User: What surface does this 83-residue minibinder cover on UPF0180 protein ABC2430 from Shouchella clausii?

Target: MAKIGVQSNLSDVQQELQSKGYEVVQIENEQDGQDCECCIVSGRNADVAGISVPGQMSIIHAEGLSAEEIGQRVDEIVTQH

Starting binder: SNNYSPEERKSILLEISLFLMSWIKGITKELKKSKFPGSPKIIEARKELEKIRREKKTVGDSIEGWKEVARRANMLALDLASN

Computed backbone of the complex, before any changes:
Amino acid sequence: MAKIGVQSNLSDVQQELQSKGYEVVQIENEQDGQDCECCIVSGRNADVAGISVPGQMSIIHAEGLSAEEIGQRVDEIVTQH
Amino acid sequence: SNNYSPEERKSILLEISLFLMSWIKGITKELKKSKFPGSPKIIEARKELEKIRREKKTVGDSIEGWKEVARRANMLALDLASN
């Protein structure tokens, strides 16, 4: 099952992803996200432009999304490989 | 300086560091896959990656510093992916 990183203050997101069967790792620092396919962070704005490169992990910003919407985004990422 | 709470600052730095880690992993993978490891482009890219890794270690908790290192990694990743 895919390993998903979740910033430690997003307990509702963690619970939603665990209910879907994902292995959830709490992230406090960069190393915690090292082997994750996807990381959910609560940051309001990351000023760094992200462009996908093959083999990169996906980063989802939780602001403005429900735990269920985040779960749907993670499902899409994992099924697309 | 920006009016970020300690928690907001921690979250912003974590986001940037995750982006940077993702791009460094991608660059490293592309360099290991190269069929032409001795070409000038690949040699130059390895030197740039080494510089990025060094700067990452010295950036501390400067948001502006992290953004610049991440931008350089993003540019290198794009350059390698375009070929």

Reply: It covers a nonpolar patch on the target's strands, including I27, C39, V41 and I59, bordered by acidic E28 and E30 and a long loop carrying V48 and I51. Binder helix 1 lies across the patch, helix 2 reaches E30, and helix 3 meets the loop. All structures and binding effects here are predicted, not measured.

User: What does L18Q/F19K do in helix 1?

Reply: The modelled interface deteriorates sharply. Binder L18 originally rests on target C39, and F19 on target G50 and I59, but the mutant has no reliable placement. Putting polar groups on a nonpolar surface is a plausible cause, though the two edits cannot be separated.

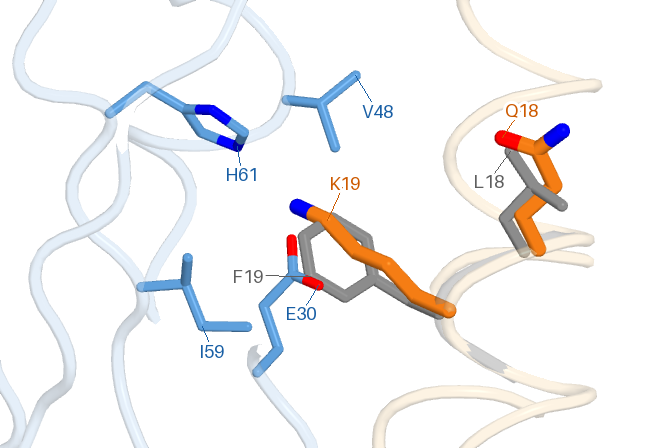
L18Q/F19K near target E30, V48, I59 and H61, with the old binder overlaid on the new pose, old side chains gray, new ones orange and target residues blue. Only one of the repeated predictions is pictured each time, with dashes for its possible hydrogen bonds; the discussion ignores those that don't recur across predictions.

User: And K67H/N74Y in helix 3?

Reply: The prediction is about level. Histidine gives up the lysine's salt bridge to target D47, while tyrosine covers target I51 and V53, where asparagine only grazes I51. Loss and gain may offset each other. The starting sequence remains the working design.

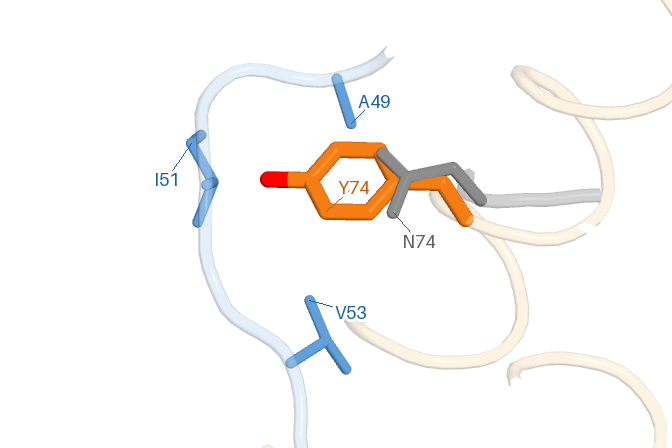
N74Y beside target A49, I51 and V53.

User: What about W23L in helix 1?

Reply: It comes out roughly even. Tryptophan lies against target V48 and Q56, whereas the smaller leucine meets G55. The binder shifts, bringing its F19 against target I51 and Q56, which may compensate for the missing ring.

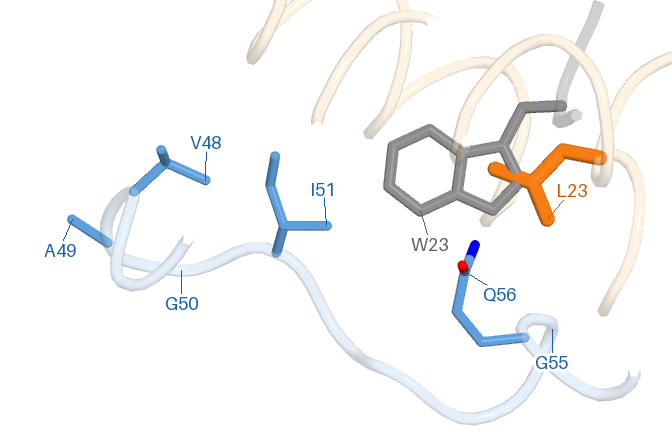
W23L with target V48, I51, G55 and Q56.

User: How does F19Q/K56R/L78V fare, with an edit in each helix?

Reply: The modelled interface is no better or worse. Glutamine keeps the contact with target I59 and hydrogen-bonds to the backbone of A49. Arginine loses the lysine's salt bridge to target E30, and position 78 moves from target I51 to V53. None of this is carried forward.

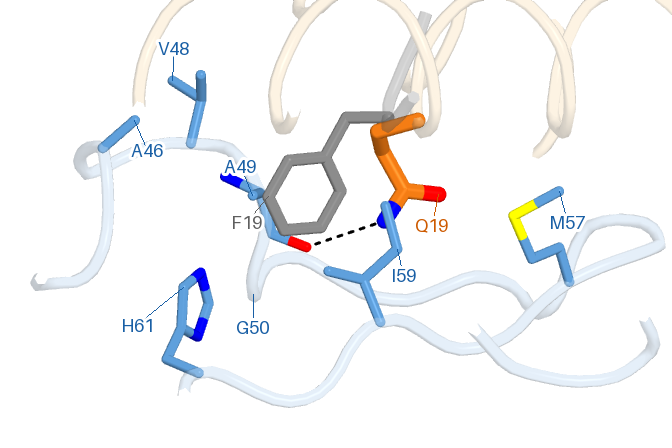
F19Q among target V48, A49, G50 and I59.

User: What about F19Q/W66Q?

Reply: This mutant is a better predicted binder and becomes the working design. Binder Q19 only brushes target I59, and position 66 in helix 3 loses a faint contact with target E30, to which binder S17 now hydrogen-bonds. Both edited sites touch the target less, so their contacts do not explain the gain.

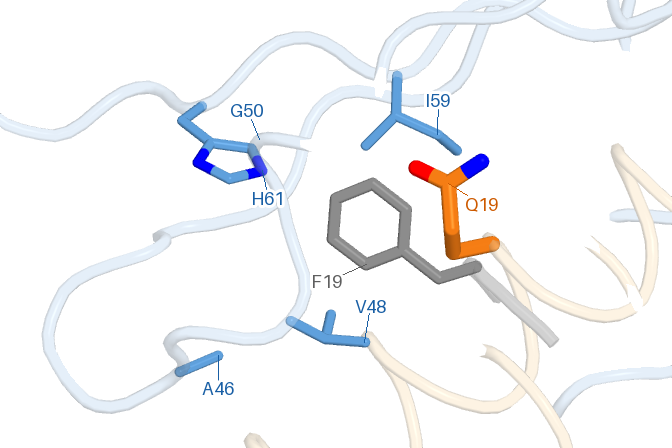
F19Q near target V48, G50, I59 and H61.

User: From there, what does I16L/S17R/L20S do?

Reply: The prediction hardly moves. Position 16 loosens its contact with target V48, and arginine lies against target E30 without the serine's hydrogen bond. Position 20 makes no lasting contact either way. New contacts from binder S22 to target G55 and Q56 may balance the losses.

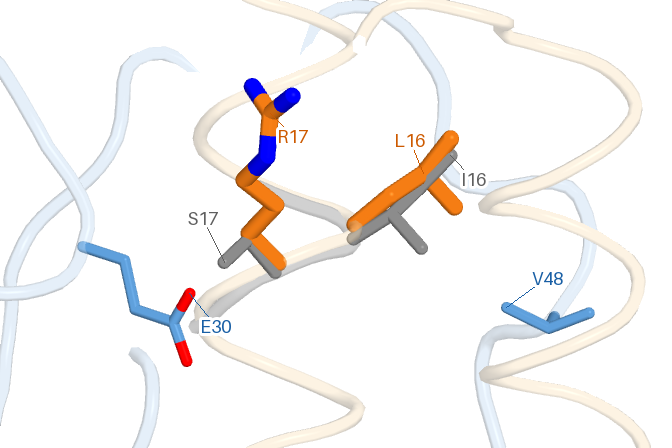
S17R and I16L with target E30 and V48.

User: And I16L/W23Y?

Reply: It comes out behind in the prediction. Leucine preserves the contact with target V48. Tyrosine settles against target I51 and V53, which tryptophan only skims, and hydrogen-bonds to the I51 backbone. These added contacts leave the decline unexplained.

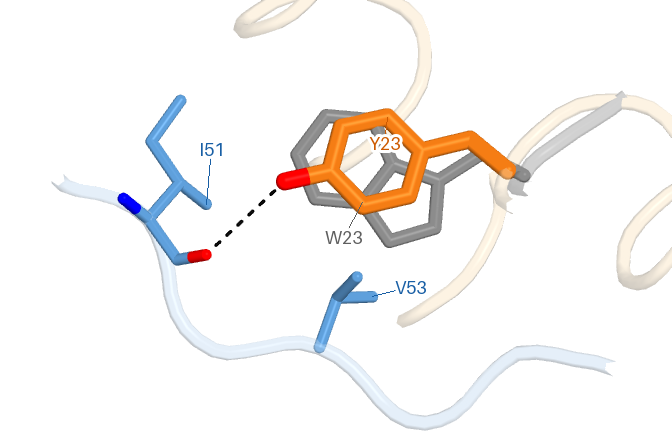
W23Y beside target I51 and V53.

User: What happens with S17R/K56R?

Reply: It is about as good a predicted binder as the working design, which stays. Both arginines face target E30: binder R56 preserves the lysine's salt bridge, as suits an exchange of like charges, while R17 keeps the serine's packing but loses its hydrogen bond.

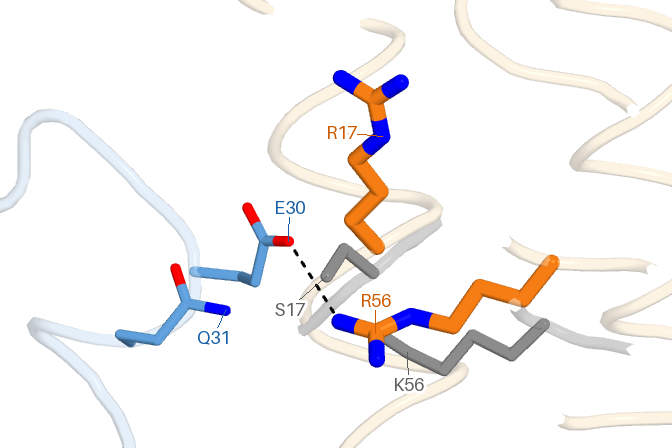
S17R and K56R near target E30 and Q31.

User: How about L18W alone?

Reply: This is a far poorer predicted binder. In the working design, leucine nestles against target I27 and M57; with tryptophan, the binder cannot be placed with confidence. The large, rigid ring probably does not fit, even though it is hydrophobic.

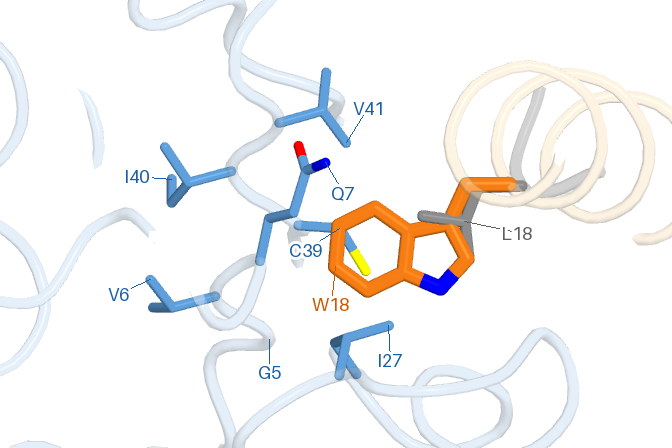
L18W with target Q7, I27, C39 and V41.

User: What does I16T/W23I/A70W give?

Reply: The modelled interface holds steady. Threonine leaves target V48 for a glancing contact with A46, and isoleucine sits on target V53. From helix 3, the new tryptophan covers target V48, A49 and G50 and hydrogen-bonds to the V48 backbone, where alanine hardly reaches. Losses elsewhere, including binder K67's salt bridge to target D47, may cancel that gain.

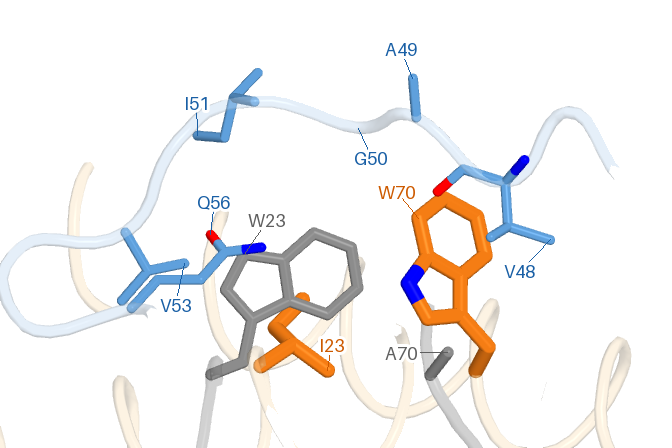
W23I and A70W along target V48, A49, G50 and V53.

User: And E8N/L14R/W23F, all in helix 1?

Reply: It falls far behind in the prediction, with no dependable binding arrangement. Beforehand, binder L14 sits among target Q7, I27, E28 and N29, while binder E8 has no stable contact and W23 only light ones. Burying a charge at 14 is a plausible cause, but that edit is not isolated.

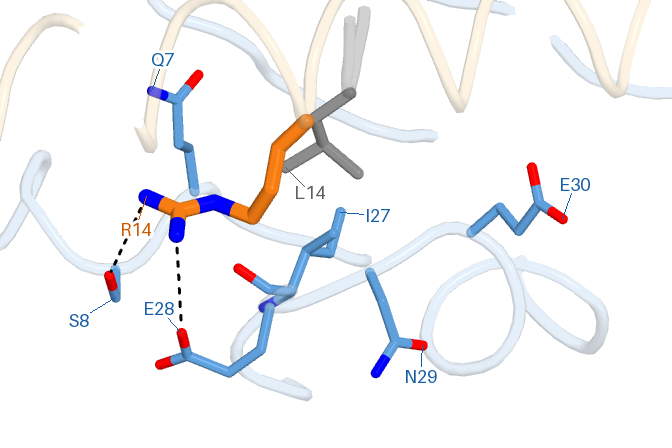
L14R amid target Q7, I27, E28 and N29.

User: What does K25F change?

Reply: The prediction stays about the same. Lysine hydrogen-bonds to the backbone of target Q34 and leans on Q56. Phenylalanine cannot make that bond and merely grazes target Q34, G55 and M57, which suggests that the lysine's contacts are dispensable.

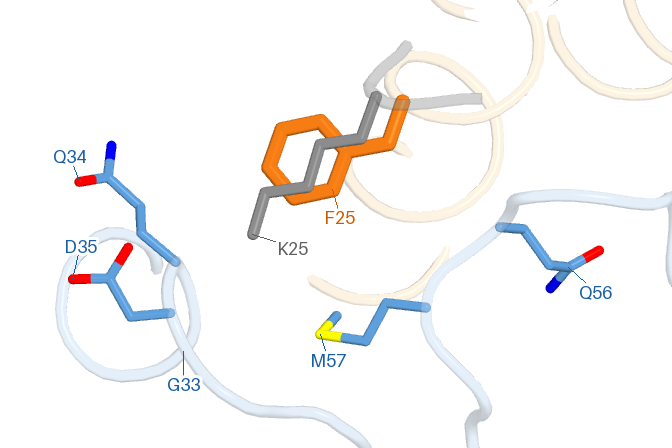
K25F near target Q34, D35, Q56 and M57.

User: How does E8Y/M21T/W23I do?

Reply: The modelled interface deteriorates. Methionine spans target E30, G33, Q34 and M57, whereas the shorter threonine offers only a hydrogen bond to E30. Tyrosine scarcely reaches target R44, and isoleucine meets target Q56. Lost methionine packing could be responsible, although the other edits may contribute.

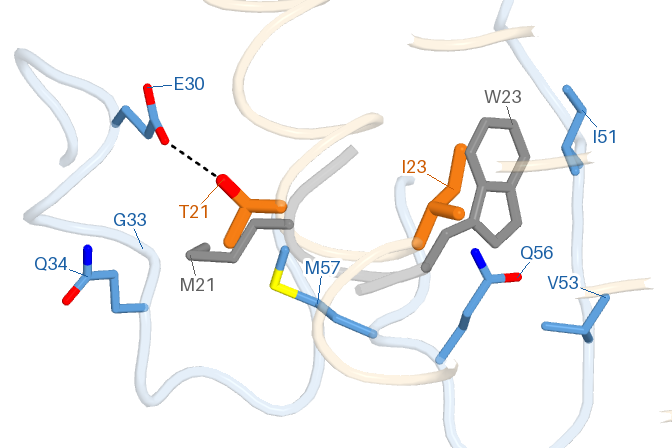
M21T and W23I with target E30, Q34, Q56 and M57.

User: What about Q19R/I42V?

Reply: This mutant comes out ahead in the prediction and becomes the working design. Where glutamine only brushes target I59, the longer arginine lies against both V48 and I59. Binder position 42, in helix 2, has no lasting target contact before or after, though this pair alone cannot assign the credit.

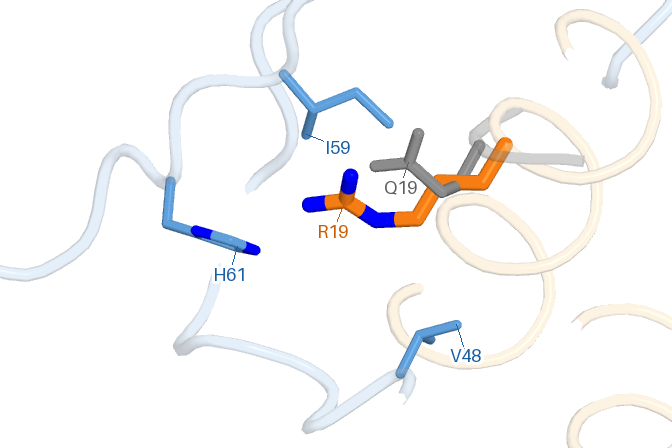
Q19R beside target V48, I59 and H61.

User: What if R19Q restores the glutamine, with V42 retained?

Reply: That gives a poorer predicted binder, so arginine itself matters and is kept. Glutamine also touches target V48 and I59 here, but binder E15 loses its hydrogen bond to the target A46 backbone. Arginine may help by influencing how the surrounding helix sits.

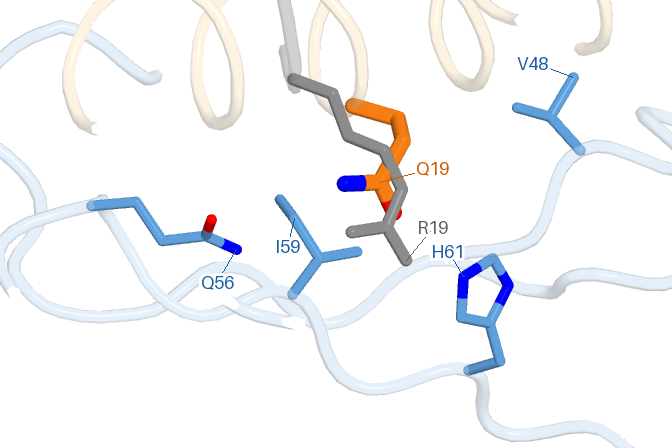
R19Q with target V48, Q56, I59 and H61.

User: How does W23L fare in this working design?

Reply: This time the modelled interface deteriorates. Tryptophan now rests on target V53 and hydrogen-bonds to Q56, while leucine only touches Q56 and has no side-chain donor. The ring seems to have acquired a role, which would explain why the same edit is neutral in the starting design.

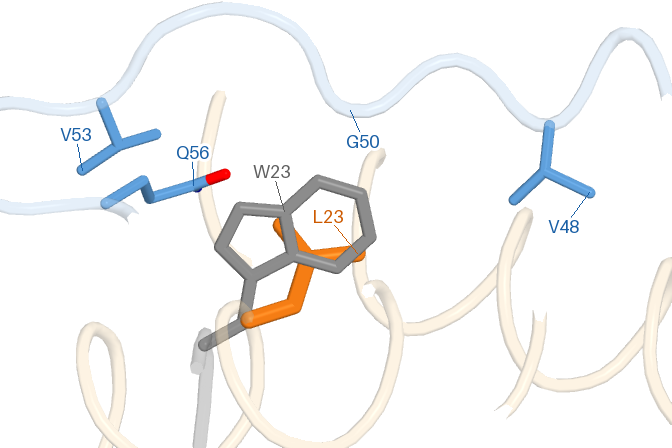
W23L near target V48, G50, V53 and Q56.

User: And S17R by itself?

Reply: The modelled interface improves, and the edit joins the working design. Arginine stays against target E30 but loses the serine's hydrogen bond, so the contacts do not explain the gain. Positive charge near an acidic residue may help, although no salt bridge appears. In the earlier, neutral mutants, companion edits or the different background may mask that benefit.

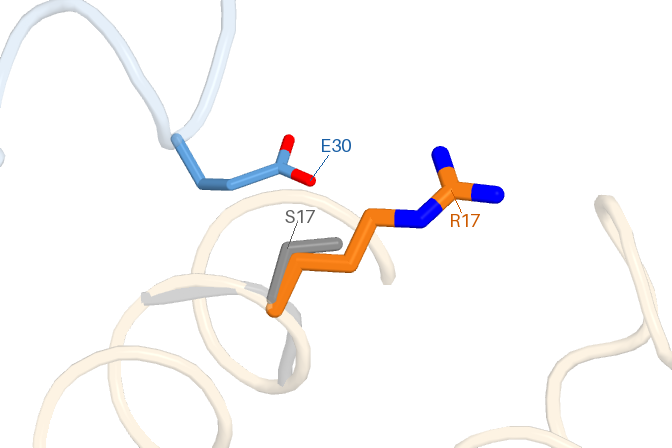
S17R beside target E30.

User: What does E15A/I16L/G26V do?

Reply: It is a better predicted binder, and all three edits are kept. Alanine sits on target V41, giving up glutamate's packing and hydrogen bonds at target A46 and H61 and its contact with I59. Binder R19 now hydrogen-bonds to H61 instead. Leucine stays on target V48, and valine reaches target V53 and G55, where glycine has no steady contact. Removing a charge from a nonpolar patch and extending the packing could both help, but their shares are unknown.

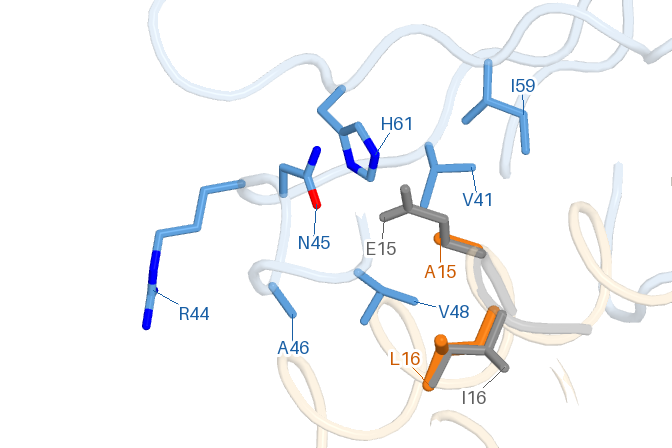
E15A and I16L among target V41, A46, V48, I59 and H61.

User: Which design is best overall?

Reply: The one carrying E15A/I16L/S17R/F19R/G26V/I42V/W66Q. It comes out far ahead of the start in the prediction, with a confidently modelled interface.

Its sequence: SNNYSPEERKSILLALRLRLMSWIKVITKELKKSKFPGSPKVIEARKELEKIRREKKTVGDSIEGQKEVARRANMLALDLASN

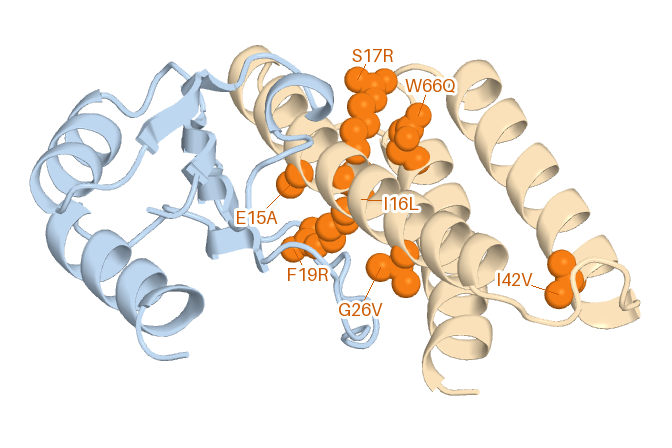
The whole final complex, with the target pale blue, the binder pale orange and side chains that differ from the start as orange spheres.

User: So what does this target want from a binder?

Reply: The predictions favor a helix 1 with well-fitted nonpolar side chains: binder L14 on target Q7, I27 and N29, L18 on target C39 and M57, and M21 along target E30 and Q34. Small A15 with aliphatic L16 and V26 is favored as a set, meeting target V41, V48 and V53 respectively.

Around that core, they favor arginine at binder position 17, beside target E30, and at 19, where it can both lie on target I59 and hydrogen-bond to H61. Binder W23 similarly combines packing on target V53 with a bond to Q56. Binder S11 and S22 supply further hydrogen bonds, K10 and K56 pair with the target's acidic edge, and helix 3 rests on its loop.

The predictions disfavor a bulky ring at binder position 18 and, in the later background, glutamine at 19 or leucine at 23. Charge at 14, polarity at 18 and a short side chain at 21 also look worth avoiding, though that evidence comes from combined edits. Extra aromatic contacts from helix 3 bring no net predicted gain in the mutants that carry them, so fit along helix 1 appears to matter more than simply touching more of the target.